A phenylalanine sat in a loop at this binding site, between a valine and a methionine, with leucines and charged side chains on the helices nearby. The target was an HTH merR-type domain-containing protein from Actinomycetota, or possibly one domain of it.

Target sequence: MPFFDDKMRPVFMISVAAELAEMHPQTLRMYERRGLIRPQRSSKSTRLYSLDDVERLRRIQQLVTECGLNLAGVERVLQMEQEVAALQRRLDELQADMTRLATRAQEELEAVHRSYRKELVPFGSPGEVILVARQRRGRR

Starting minibinder, 69 residues: SDEDDEENTPQARERRRGAEFLIRYAMRESRRNGGRHAAEVRELARELRDGPGTKRHFRSIARRAMKLI

The predicted pose of the binder on its target:
Amino acid sequence: MPFFDDKMRPVFMISVAAELAEMHPQTLRMYERRGLIRPQRSSKSTRLYSLDDVERLRRIQQLVTECGLNLAGVERVLQMEQEVAALQRRLDELQADMTRLATRAQEELEAVHRSYRKELVPFGSPGEVILVARQRRGRR
Amino acid sequence: SDEDDEENTPQARERRRGAEFLIRYAMRESRRNGGRHAAEVRELARELRDGPGTKRHFRSIARRAMKLI
Repeated sequence: MPFFDDKMRPVFMISVAAELAEMHPQTLRMYERRGLIRPQRSSKSTRLYSLDDVERLRRIQQLVTECGLNLAGVERVLQMEQEVAALQRRLDELQADMTRLATRAQEELEAVHRSYRKELVPFGSPGEVILVARQRRGRR
Repeated sequence: SDEDDEENTPQARERRRGAEFLIRYAMRESRRNGGRHAAEVRELARELRDGPGTKRHFRSIARRAMKLI
């Protein structure tokens, strides 16, 4: 299992986080008070922000400045984006599962062909072959 | 005193740690993407190691590392 991204790890003090998000620290604090981000605190009660928090702050600022949303609208868009991302991940998982099932089915078919020791007999048309199946008993 | 010129304050140490984190994260992303940006990330690592410990320097490195992630 691969390691998870460390982007959730709290590492940035507010001055750095605000700089990376291209906003004033006071704006960052206002978004925090509104519940749009929830930074963690160190053992010494210092607020620390993760890379994920910075990316979220940048997205909030984009929605406010480019789309003209108020913060209630921003919150709803962010929630919907999370739902879309979760659905997309589930679709990717299902697609991967379907691919694995198709691959296993193909491998099982090929194993059956190998166990019958391969006498292919043409049947009907030039491109058509039938499989002459012989089930092997498990002495192997 | 000017935060841009302080090298051994607690704030300077935290900025260095943040920049180090971003560089390590960018290097890991580079490896997952076939070495994309690897030279640029290595240059940032050298700049962090060898450069001044000023606020501006750490912020510059952090911003540039963000663009490589």

Every structure and binding outcome here came from prediction, and none was measured.

At the start, binder helix 1 lay along the target's Arg9 to Met13 loop and neighbouring helices, while helix 3 reached target Glu19, Leu20 and Leu51. Each mutant was made from the best design so far, the incumbent, and compared with it.

The first mutant was G18T+F21H+Y25F, in helix 1. Binder Gly18 had grazed target Phe12, Phe21 had rested on target Asp6, Arg9 and Val11, and Tyr25 on target Lys7 and Leu51. Taken together, the edits appeared to disfavor predicted binding strongly. No reliable pose emerged. Crowding at position 18 or a more polar ring at 21 may have contributed.

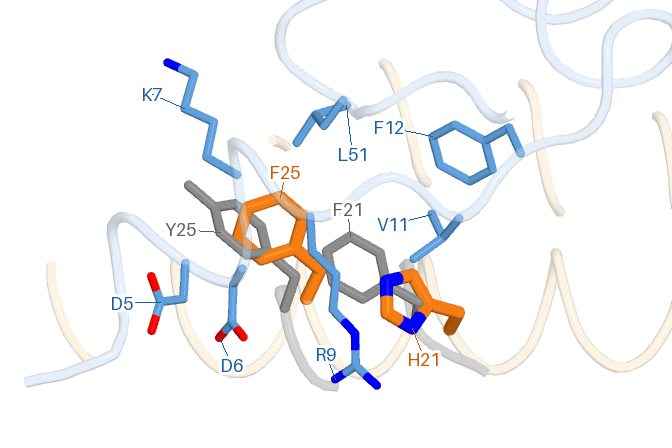
Y25F and F21H near target Asp6, Lys7, Val11 and Leu51, with old side chains gray, new ones orange and target residues blue. Throughout, dashed lines are the polar contacts of just the one model drawn; the text goes by what most predictions agree on, which may be fewer bonds.

Q11S shortened a helix 1 glutamine that had brushed target Met13. This variant was predicted to bind far better and became the incumbent. The serine made no lasting contact, but the binder shifted: its Pro10 met target Val16, its Arg15 formed a salt bridge with target Glu19 as Arg63 lost one, and its Leu22 reached target Leu20. The smaller side chain probably let the helix settle differently.

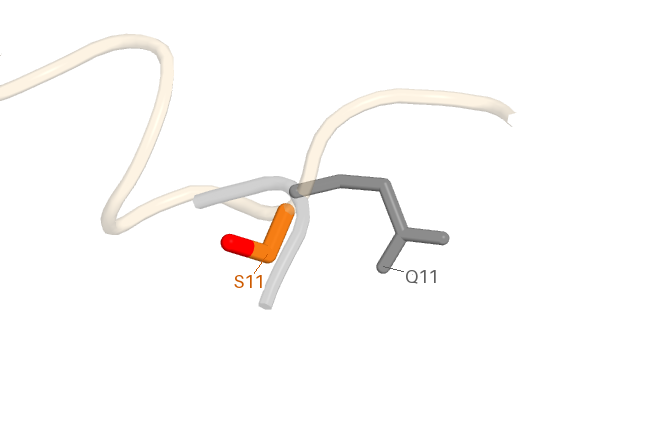
Q11S, with the old binder laid onto the new pose and no target residue near enough to draw.

P10Y replaced the helix 1 proline lying against target Ser15 and Val16. Modelled in complex with the target, the variant was seemingly no different as a binder, and proline stayed. The tyrosine and binder Glu14 both leaned on target Met13, perhaps trading one modest patch for another.

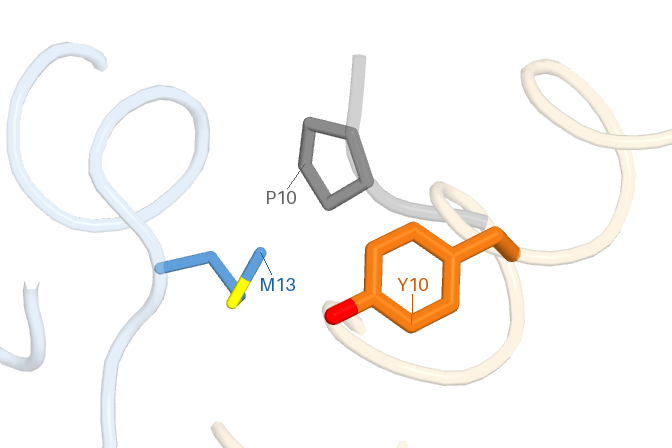
P10Y beside target Met13, with the old binder laid onto the new pose.

R15Q+L22F altered the arginine paired with target Glu19 and the helix 1 leucine nestled among target Phe12, Leu20 and Leu51. The model suggested that affinity ended up far lower than before, and it offered no dependable pose. A rigid ring may have overfilled the leucine's space, although the arginine's charge was removed too.

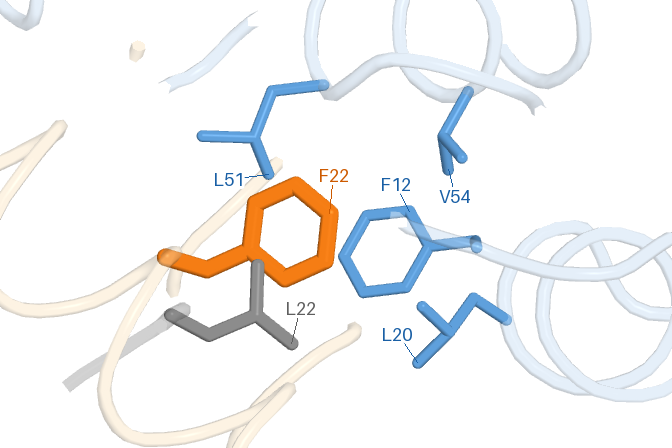
L22F among target Phe12, Leu20, Leu51 and Val54.

F21I changed only the ring that now touched target Asp6, Val11 and Leu51. With the incumbent as the baseline, it lowered predicted affinity. Isoleucine touched target Val11 and Phe12, and binder Met66 came away from target Leu51. Hydrophobicity alone seemed insufficient, probably because a short branched chain could not span what the ring had covered.

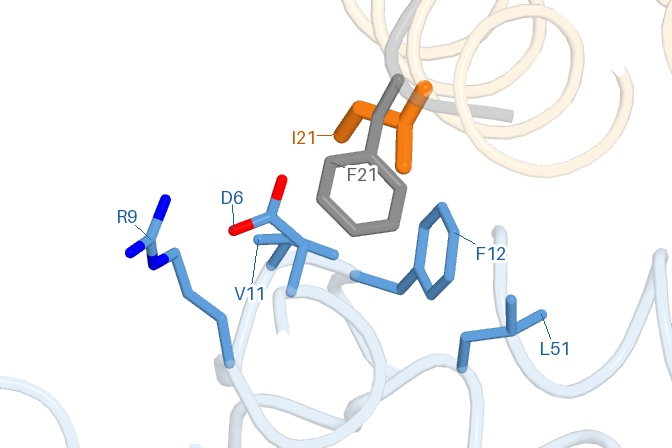
F21I with target Asp6, Arg9, Val11, Phe12 and Leu51.

D5S+E6T+F21R edited the same ring and two binder loop residues: Asp5, which had no stable partner, and Glu6, which paired with target Arg29. With these in place, computed binding was much weaker than for the incumbent. The binder could not be placed with confidence. A charge in the ring's largely nonpolar seat was a plausible cause, as was removal of the salt bridge.

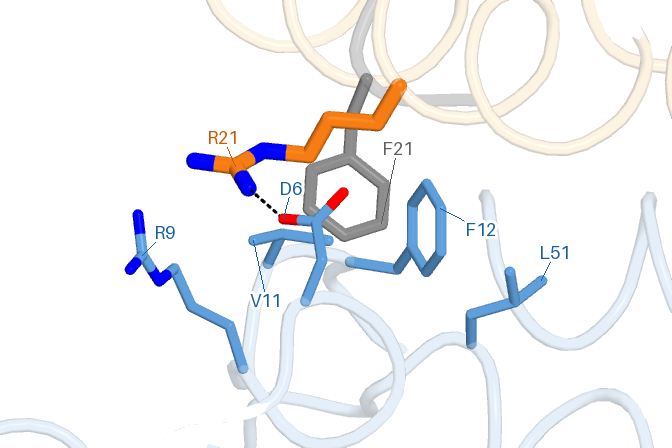
F21R with target Asp6, Arg9, Val11, Phe12 and Leu51.

E6D+T9Q+E29Q shortened that loop glutamate and changed binder Thr9 in the loop and Glu29 in helix 1, neither in steady contact. As a set, the edits appeared to favor modelled binding, and all were carried forward. The new aspartate only skimmed target Ile14, the glutamines found no partners, and binder Phe21 left target Leu51. The contacts did not explain the gain.

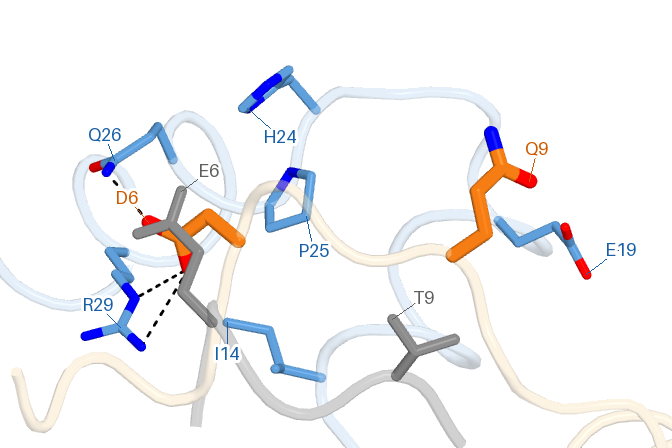
E6D and T9Q, with target residues including Ile14, Glu19 and Arg29.

D6Y+Y25R replaced that aspartate and the tyrosine lying across target Asp6, Lys7 and Leu51. The variant bound far worse, according to the prediction. Binder Tyr6 hydrogen-bonded to target Arg29, and Arg25 still reached target Lys7 and Leu51, but binder Pro10 lost target Ser15 and Glu19. A positive charge beside a lysine and a leucine may have been a poor substitute for an aromatic face.

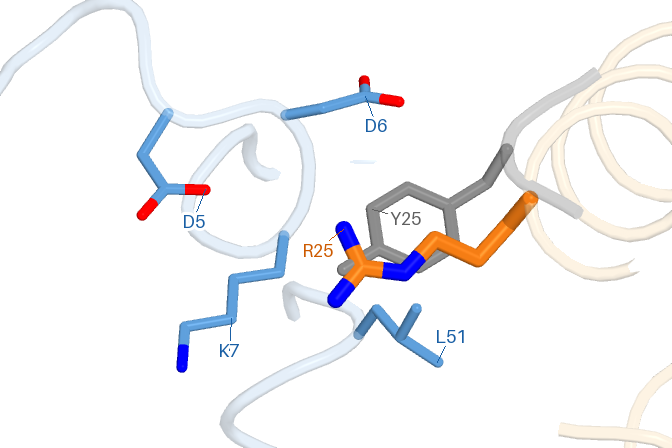
Y25R near target Asp5, Asp6, Lys7 and Leu51.

In F21R+R63L+I69R, the phenylalanine had covered target Asp6, Val11 and Phe12, the helix 3 arginine had paired with target Glu22, and the terminal isoleucine had touched target Leu51. In the modelled complex this was seemingly a much weaker binder. The pose moved, with Arg21 hydrogen-bonding to the backbone of target Val11, Leu63 meeting target Leu20, and Arg69 adding a salt bridge to target Glu55. These contacts perhaps could not repay the loss of the ring.

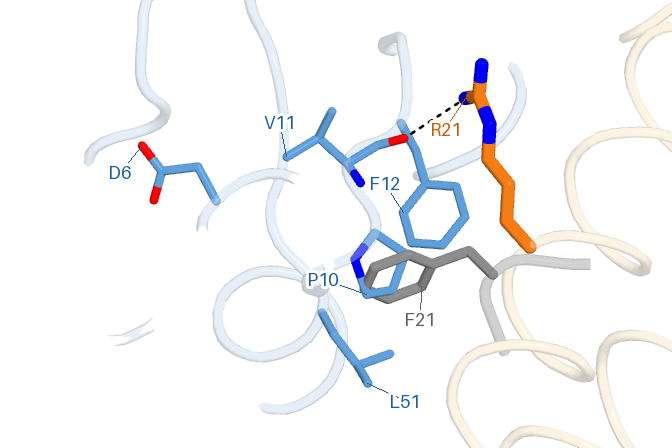
F21R near target Asp6, Pro10, Val11, Phe12 and Leu51.

N8T+P10K+I69A changed a loop asparagine that grazed target Ser15, the proline on target Ser15, Val16 and Glu19, and the isoleucine on target Leu51. The model suggested that this left affinity far lower. The binder shifted, and none of the new residues held a contact, so lost packing at both ends of the interface was a likely reason.

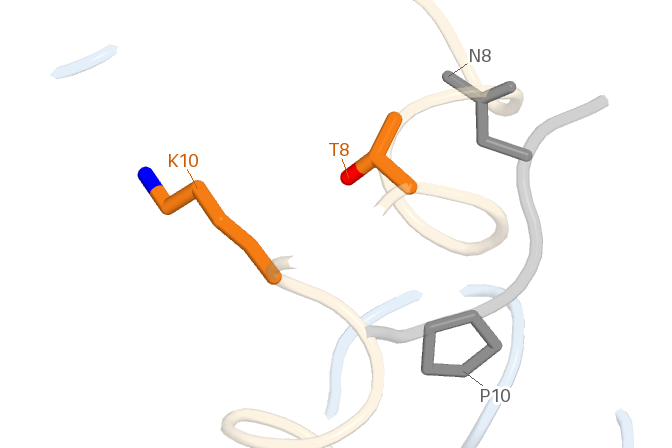
P10K and N8T, with the old binder laid onto the new pose and no target residue near enough to draw.

E3D+E14M+R59V involved a loop glutamate just reaching target Arg29, a helix 1 glutamate skimming target Met13, Ser15 and Val16, and a helix 3 arginine against target Glu19. Relative to the incumbent, it sharply lowered predicted affinity. Met14 lay on target Met13 and Leu48, and Val59 kept target Glu19, but the pose changed and binder Pro10 lost its partners. That rearrangement, or less positive charge near the target's glutamate, may have been costly.

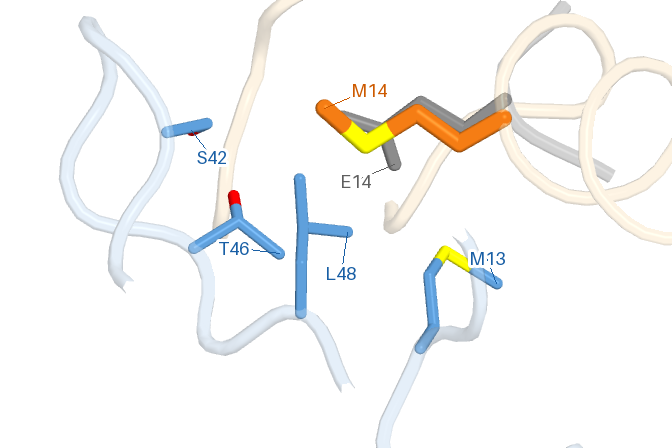
E14M near target Met13, Ser42, Thr46 and Leu48, with the old binder laid onto the new pose.

D6S+Q9K+R59Y edited the same arginine, the aspartate near target Ile14 and the unpartnered binder Gln9. With these in place, binding was expected to be weaker than for the incumbent. Ser6 held no contact, Lys9 brushed target Met13, and Tyr59 covered target Val16 and Glu19. The binder shifted and its Pro10 and Arg15 lost packing, which possibly outweighed the gains.

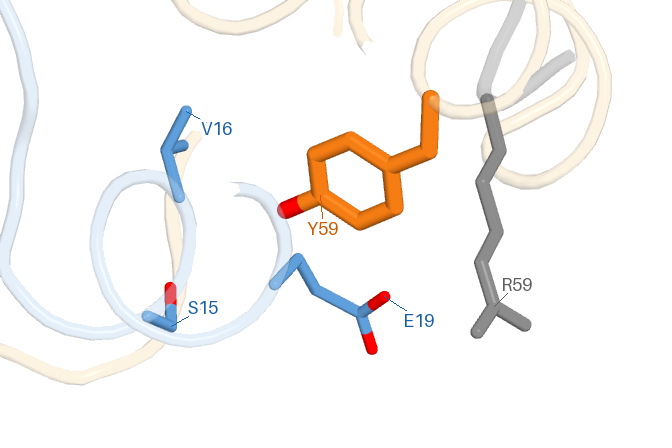
R59Y beside target Ser15, Val16 and Glu19.

F21E+L22P replaced the neighbours that together covered target Asp6, Val11, Phe12, Leu20 and Leu51. Taken as a pair, the edits appeared to disfavor computed binding heavily. Glu21 touched target Phe12 and formed a salt bridge with target Arg9, while Pro22 retained only target Leu51. Nonpolar coverage shrank, and proline, lacking a backbone amide hydrogen, probably strained the helix.

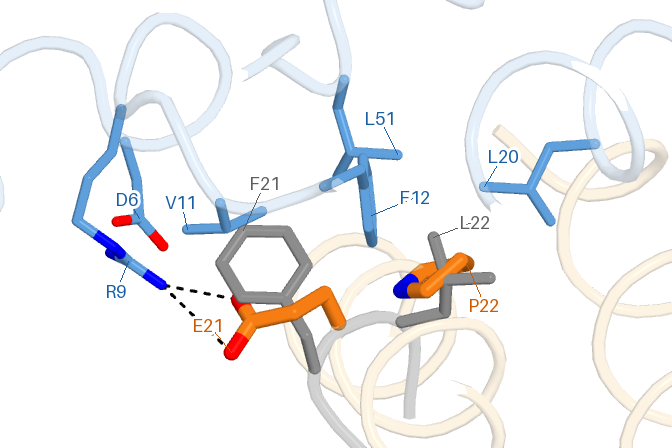
F21E and L22P, with target residues including Arg9, Phe12, Leu20 and Leu51.

Q9T+R15F restored threonine at a loop position without contacts and replaced the arginine salt-bridged to target Glu19. The variant was predicted to bind better and became the incumbent. Thr9 stayed free, while Phe15 lay over target Val16 and Glu19. In the shifted pose, binder Pro10 lost its contacts, Glu14 engaged target Met13 and Ser15, and Arg63 met target Glu19. The ring plausibly suited the valine and the glutamate's carbon stem, though R15F was not tested alone.

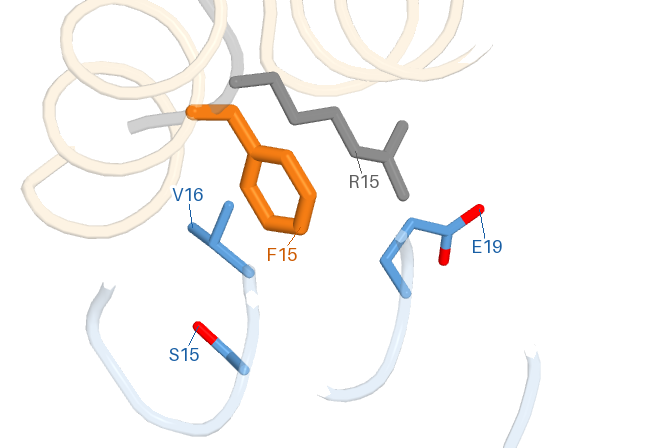
R15F beside target Ser15, Val16 and Glu19.

R28A removed a helix 1 salt bridge to target Asp6. Modelled with the target, the variant seemed to bind about equally, and the incumbent stood. Alanine made no stable contact, while binder Met66 gained target Leu20. The bridge may have been worth little, as is common for ion pairs exposed to water.

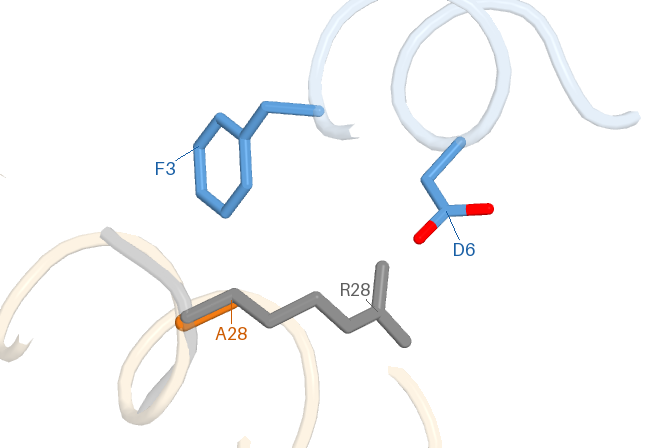
R28A near target Phe3 and Asp6.

F15N put a small polar residue in place of the ring on target Val16 and Glu19. The model suggested that affinity fell. Asparagine scarcely reached target Val16, the pose moved, and binder Glu14 lost target Met13 and Ser15. This supported the idea that a large side chain at position 15 helped seat the helix.

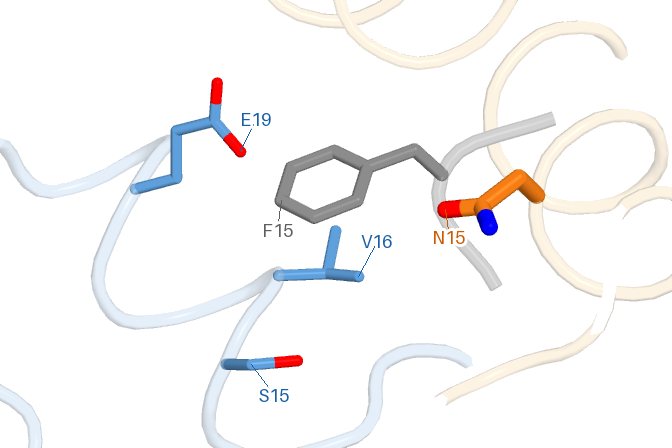
F15N beside target Ser15, Val16 and Glu19.

The best design overall was the Q9T+R15F mutant, which differed from the start by E6D+Q11S+R15F+E29Q. It had a confidently modelled interface and was predicted to bind far better than the starting design.

Final sequence: SDEDDDENTPSAREFRRGAEFLIRYAMRQSRRNGGRHAAEVRELARELRDGPGTKRHFRSIARRAMKLI

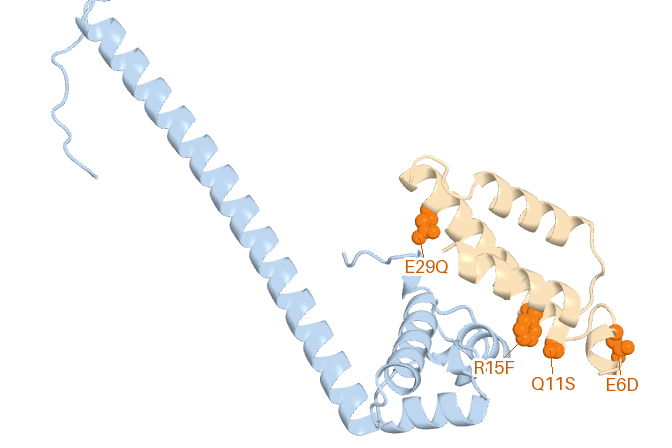
The whole final complex, with the target pale blue, the binder pale orange and side chains that differ from the start as orange spheres.

The predictions favored a hydrophobic face on binder helix 1: Phe21 over target Arg9, Val11, Phe12 and Leu51, Leu22 against target Phe12 and Leu20, Tyr25 across target Asp6, Lys7 and Leu51, and Phe15 on target Val16 and Glu19. Single edits supported the rings at 15 and 21 and a small serine at 11, whereas the case for Leu22 and Tyr25 rested on combined edits. Around that face, the best model set binder Glu14 in a hydrogen bond with target Ser15, Arg59 and Arg63 beside target Glu19, and Met66 and Ile69 on target Leu51. The salt bridge from binder Arg28 seemed dispensable.

The predictions disfavored mutants that put charged, polar or smaller side chains at binder position 21, phenylalanine or proline at 22, or arginine at 25, as well as those that gave up Arg59 or Ile69. New salt bridges and hydrogen bonds did not rescue predicted binding in any mutant that had lost the ring at 21 or 25.